The target was a WYL domain-containing protein from Sphingopyxis.

Target sequence: MNIIELAVEALDRAIPLCILYEGKPKTIEVHAVGLSVKDNAPVIRGFQIDGEASRPLPCWALLRVDKIEEAGFGTPTSDAPRPGYVQGDKQMSKIIREIVL

Starting nanobody (both chains numbered sequentially, with no antibody scheme): QVQLVESGGGSVQAGGSLRLSCAASGNTSSIKVMGWFRQGPGKEREGVASIMISSGTTYYTDSVKGRFTISQDNAKNTIYLQMNSLKPEDTAMYFCAGQAIDPDSSGIGRRKKYWGRGTQVTVSS

The two are predicted to dock like this:
Amino acid sequence: MNIIELAVEALDRAIPLCILYEGKPKTIEVHAVGLSVKDNAPVIRGFQIDGEASRPLPCWALLRVDKIEEAGFGTPTSDAPRPGYVQGDKQMSKIIREIVL
Amino acid sequence: QVQLVESGGGSVQAGGSLRLSCAASGNTSSIKVMGWFRQGPGKEREGVASIMISSGTTYYTDSVKGRFTISQDNAKNTIYLQMNSLKPEDTAMYFCAGQAIDPDSSGIGRRKKYWGRGTQVTVSS
Repeated sequence: MNIIELAVEALDRAIPLCILYEGKPKTIEVHAVGLSVKDNAPVIRGFQIDGEASRPLPCWALLRVDKIEEAGFGTPTSDAPRPGYVQGDKQMSKIIREIVL
Repeated sequence: QVQLVESGGGSVQAGGSLRLSCAASGNTSSIKVMGWFRQGPGKEREGVASIMISSGTTYYTDSVKGRFTISQDNAKNTIYLQMNSLKPEDTAMYFCAGQAIDPDSSGIGRRKKYWGRGTQVTVSS
């Protein structure tokens, strides 16, 4: 299962996604999977609940799939959707899956 | 399983108001998001408004911002859509939708969308 498929499944099953992102472990609640407006590369909108971040946790992040070195399912359950999620993510040129209706 | 029942549709002149209701029944504690979609003649179904049940956070499509208000009464497992300043282009079948986390055979949840049967809204000039 590739990283995009893992992210979509994590969203659909309400399971956190555990990733190694630029060498840093992150636990995220996936809210959307899509393509970046900047270059159409795959991206994930996640709410980071654990691990390493440059900002205090919990925090929102737009994560590039090409920077994810490893990915796997975390411990159920993801509490997504979280307050602050903006439906129709304007930083995505195409949304493959998003958590809302 | 979740069942959704809409009510409050009807005919109104442009500039008028209508209030739609959607009552949820069944496994309502598993519902995370509820909202409204609409489908006009010859058009694809589009999202109108949604509300995150736990937080009350709302979303509106641009064409209804400032005119429509989604709200909830969690004691009644019901959401509402207050539609003000109605226009002929708001004419559509309006569908309630809900997203719930249903357990599968392994006991792990899976998000599932539920749909109501729809209620017709007709806005005449």

All structures and binding outcomes here came from computational prediction, not measurement.

The first design carried two CDR3 mutations, Q99N and D104W. The binder's Gln99 had grazed target Ile99 and Val100, while its Asp104 formed a salt bridge with target Arg13. The pair was predicted to bind far worse than the starting nanobody, which remained the current lead. No reliable pose emerged. Losing the charge pair may have hurt, but the two effects could not be separated.

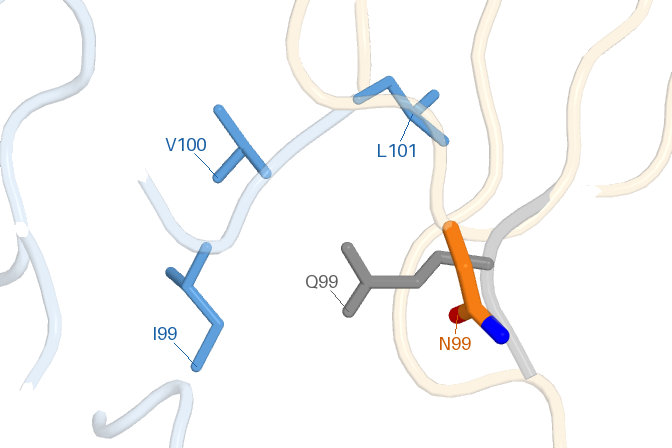
Q99N laid onto the earlier pose near target Ile99, Val100 and Leu101, with the old side chain gray, the new one orange and target residues blue. These views use one predicted model apiece and draw its polar contacts as dashes; the text counts only contacts that most of the models share.

A97V enlarged a residue at the base of CDR3 that had no consistent target contact. Predicted binding was much worse, and the complex could not be placed with confidence. Contacts did not explain this, though a branched side chain might have disturbed the loop's footing.

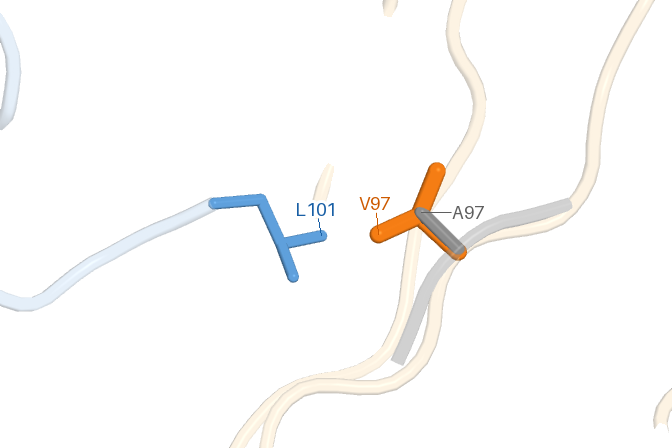
A97V overlaid on the earlier pose, with target Leu101.

I108D put a negative charge where CDR3's Ile108 had packed against target Arg13. This design was predicted to bind far worse and gave no dependable pose. Acid beside arginine sounds attractive, but arginine also offers a hydrocarbon stem and flat faces for packing, which aspartate probably covered poorly.

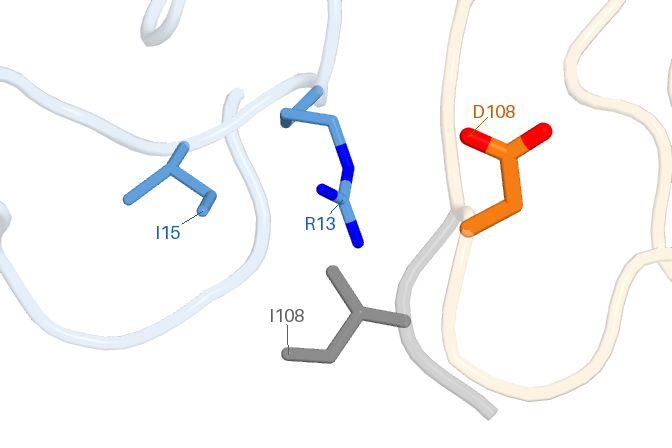
I108D on the earlier pose, beside target Arg13 and Ile15.

In CDR1, V33F replaced a valine that rested on target Pro81 and Leu101. The model had it binding much worse, with no convincing arrangement of the chains. Phenylalanine kept the hydrophobic character, so its size or shape was the likelier problem.

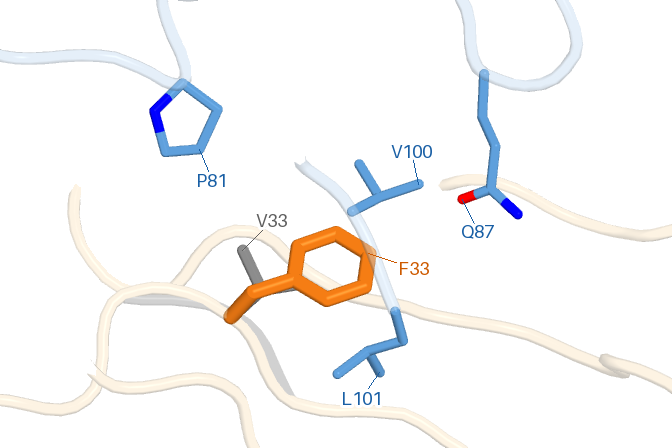
V33F superimposed on the earlier pose among target Pro81, Gln87, Val100 and Leu101.

G35R added a long, charged side chain at a CDR1 glycine with no steady hold on the target. It was predicted to bind far worse, and its pose was uncertain. There may have been no room for a large residue here.

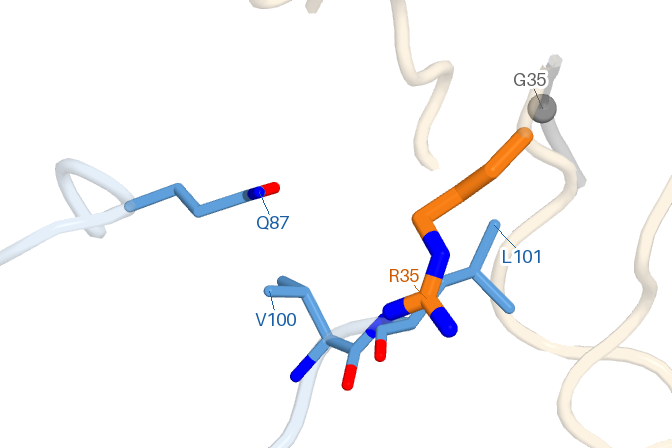
G35R on the earlier pose, near target Gln87, Val100 and Leu101.

D104Y changed only the binder aspartate that paired with target Arg13. Expected binding became much worse, without a trustworthy pose. Like the earlier tryptophan, tyrosine removed the charge and added bulk, and either could have been responsible.

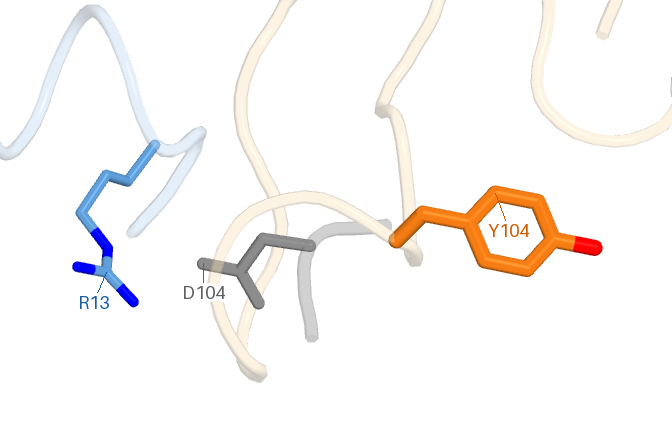
D104Y with target Arg13.

G35F tried an aromatic ring at the binder's non-contacting Gly35. The prediction was far worse binding and no settled complex. Since charged and hydrophobic replacements fared alike, crowding seemed the best explanation.

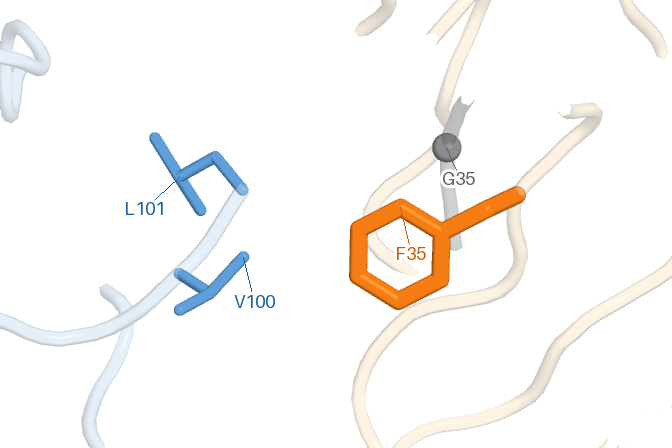
G35F near target Val100 and Leu101.

Q99L and R110Y came together in CDR3. Gln99 had lightly touched target Ile99 and Val100, while Arg110 made a salt bridge to target Glu9 and packed on Arg13, despite their like charges. The design was predicted to bind much worse. With two mutations and no reliable pose, neither could be singled out.

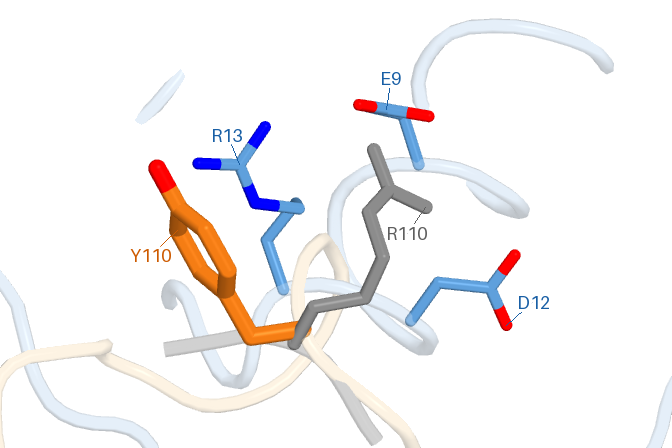
R110Y laid onto the earlier pose by target Glu9, Asp12 and Arg13.

Next came T57Y in CDR2 and G109P in CDR3. Thr57 had only just reached target Pro83, and Gly109 had made a backbone hydrogen bond to target Arg13. This design was predicted to bind better and became the current lead, carrying both mutations forward. Tyr57 packed on Pro83, while Pro109 only brushed Asp12 and Arg13, and the close like-charge approach between binder Arg110 and target Arg13 disappeared. Aromatic rings stack well on proline, and a proline in the binder can stiffen a loop, so either mutation could have helped.

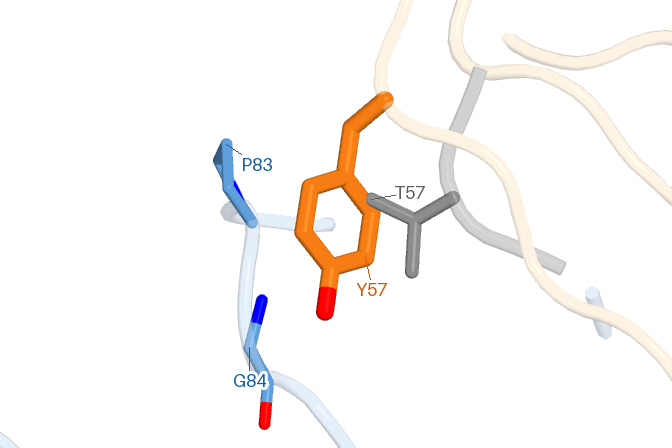
T57Y beside target Pro83 and Gly84.

R110M removed the binder arginine that bridged to target Glu9 and packed on Arg13. Predicted binding was about the same, so the current lead stayed. Met110 made only light contact with Asp12 and Arg13. However, binder Asp104 gained a salt bridge and Pro109 a backbone hydrogen bond to Arg13, and Arg111 packed on Asp12. These may have compensated, suggesting that the Glu9 bridge was dispensable.

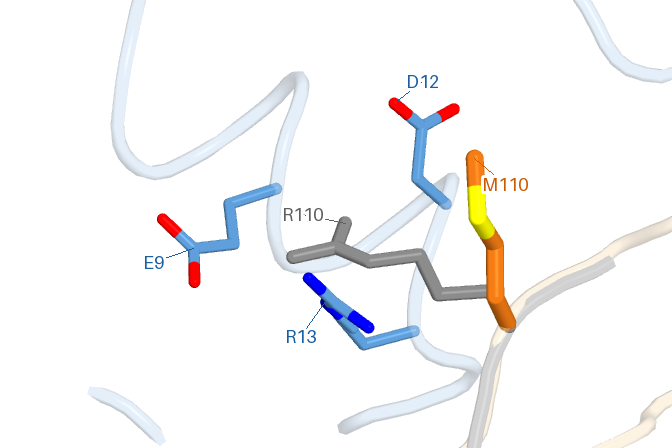
R110M with target Glu9, Asp12 and Arg13.

K32R swapped one positive residue for another in CDR1, where the lysine had no lasting target contact. The result was predicted to bind better and took over as the current lead. Arg32 hydrogen-bonded to the backbone of target Ser78 and Ala80. With charge unchanged, the gain likely came from arginine's reach and its forked tip, which can serve neighboring carbonyls together.

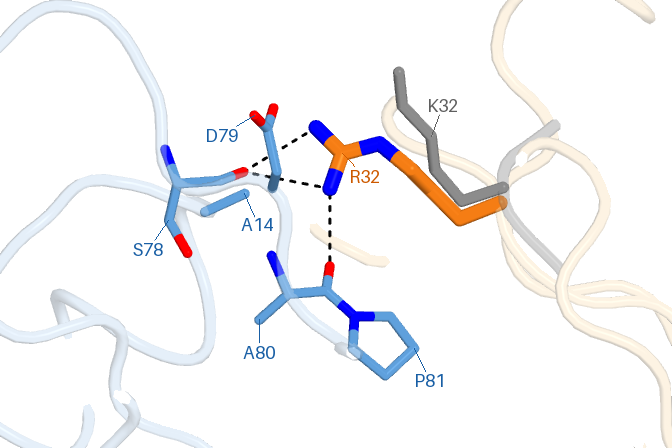
K32R near target Ala14, Ser78, Asp79, Ala80 and Pro81.

I108W placed a large ring where the binder's isoleucine lay against target Arg13. It was predicted to bind far worse than the current lead. Trp108 scarcely reached Arg13, and binder Arg110 lost its packing there too. Asp104 gained a salt bridge and Pro109 a backbone hydrogen bond to Arg13, and Arg110 bridged to target Asp12, but these apparently could not replace a close nonpolar fit.

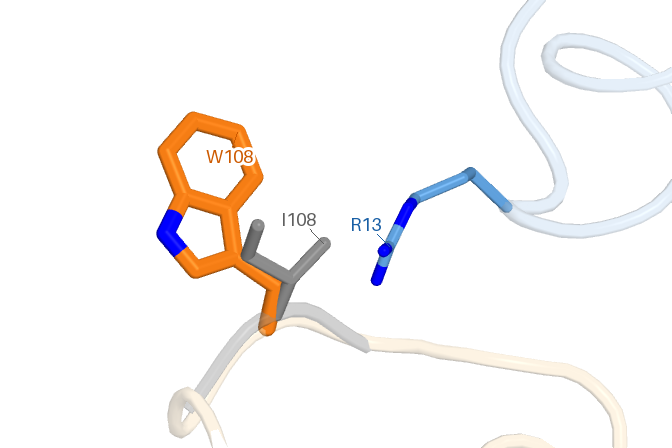
I108W beside target Arg13.

R111K altered a CDR3 arginine that hydrogen-bonded to the backbone of target Leu11 and Ala80, packed on Ile99 and made a backbone-to-backbone hydrogen bond with Asp12. Modelled binding was much worse, and no pose was convincing. Charge alone seemed insufficient, probably because lysine could not span the same backbone groups.

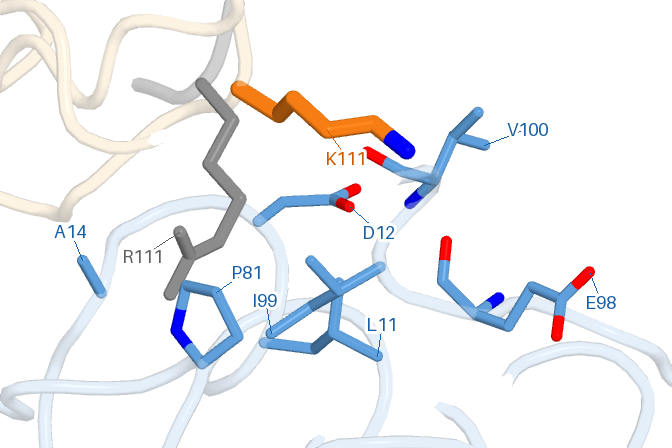
R111K on the earlier pose amid target Leu11, Asp12, Ala14, Pro81, Glu98, Ile99 and Val100.

V33I and I108V lengthened one binder side chain and shortened another. Val33 had packed on target Pro81 and Leu101, and Ile108 on Arg13. Together they were predicted to bind worse. Val108 still packed on Arg13, while Ile33 kept Pro81 but lost Leu101. That fit the idea of a valine-sized space at position 33, although the shorter Val108 could also have contributed.

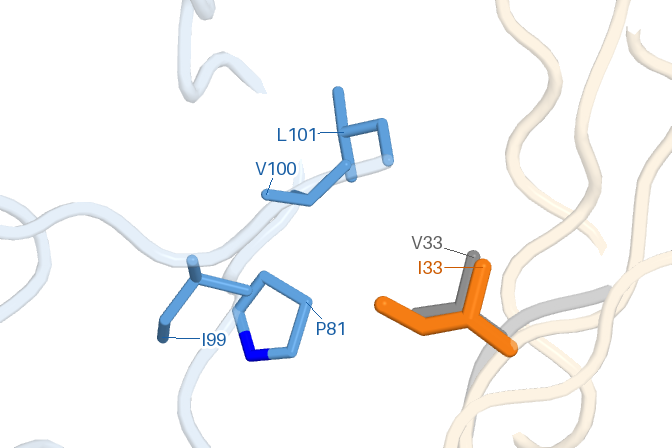
V33I among target Pro81, Ile99, Val100 and Leu101.

Y59H was combined with R111I. CDR2's Tyr59 had packed on target Leu101, and Arg111 had engaged Leu11, Asp12, Ala80 and Ile99. This design was expected to bind far worse and lacked a dependable pose. Isoleucine cannot make side-chain hydrogen bonds, so the lysine result pointed toward position 111, but the smaller, more polar His59 may have shared the blame.

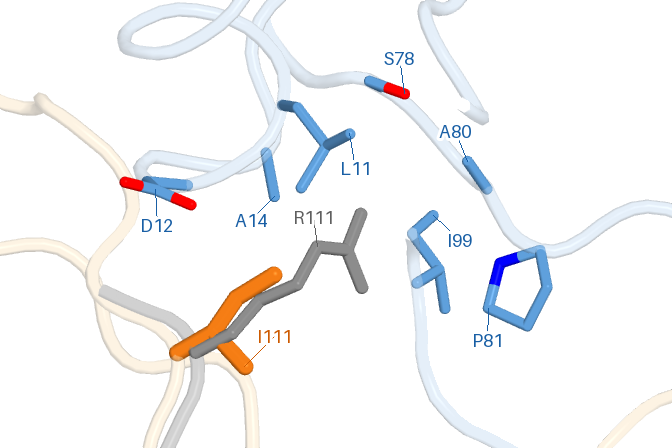
R111I overlaid on the earlier pose with target Leu11, Asp12, Ala14, Ser78, Ala80, Pro81 and Ile99.

I101Y and P109G both fell in CDR3, where Ile101 had packed on target Ala14 and Pro109 had skimmed Asp12 and Arg13. Much worse binding was predicted, with the pose unresolved. Glycine at 109 had been compatible with the starting pose, making the bulky tyrosine the stronger suspect, though added flexibility could also have mattered.

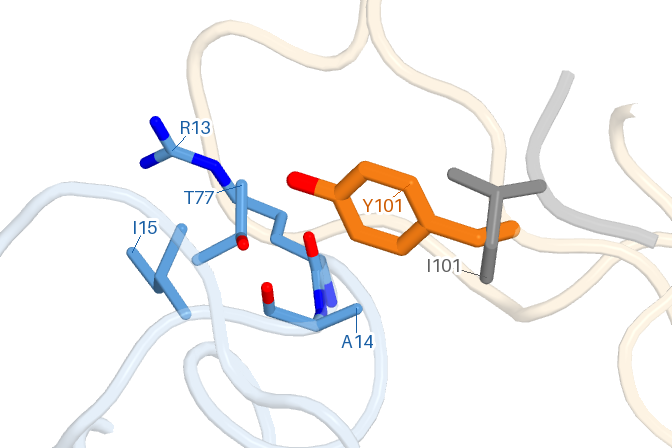
I101Y on the earlier pose near target Arg13, Ala14, Ile15 and Thr77.

Y57W enlarged the CDR2 ring that by now lay on target Pro83 and Gly84. It was predicted to bind worse, leaving the current lead in place. Trp57 kept both contacts and binder Met52 gained packing on target Leu101, so the contacts offered no clear explanation.

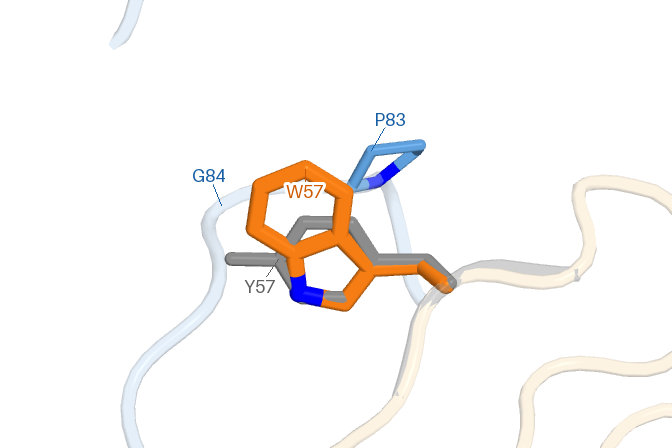
Y57W against target Pro83 and Gly84.

The best design overall carried K32R, T57Y and G109P. It was predicted to bind far better than the starting nanobody, with moderate confidence in its interface.

Final sequence: QVQLVESGGGSVQAGGSLRLSCAASGNTSSIRVMGWFRQGPGKEREGVASIMISSGYTYYTDSVKGRFTISQDNAKNTIYLQMNSLKPEDTAMYFCAGQAIDPDSSGIPRRKKYWGRGTQVTVSS

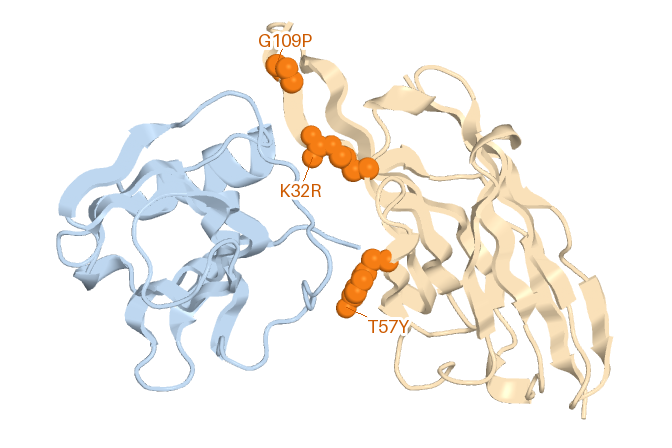
The final complex, with the target pale blue, the binder pale orange and side chains that differ from the start as orange spheres.

For this target, the predictions favored arginines at binder positions 32 and 111, bonding to target backbone at Ser78 and Ala80, and at Leu11 and Ala80, respectively. Lysine did worse at both. They also favored closely fitted nonpolar side chains: binder Val33 on target Pro81 and Leu101, Ile108 on Arg13, and Ile101 on Ala14. In CDR2, Met52 and Tyr57 covered target Pro81 through Gly84, with tyrosine preferred over tryptophan, while Ser50 and Tyr59 met Leu101. Binder Gln99 hydrogen-bonded to the backbone of target Val100. Pro109 was favored only as a package with Tyr57, and position 110 tolerated methionine.

The models argued against added bulk at binder positions 33, 35 and 97, aromatics in place of Asp104, and either an acid or a large ring at 108.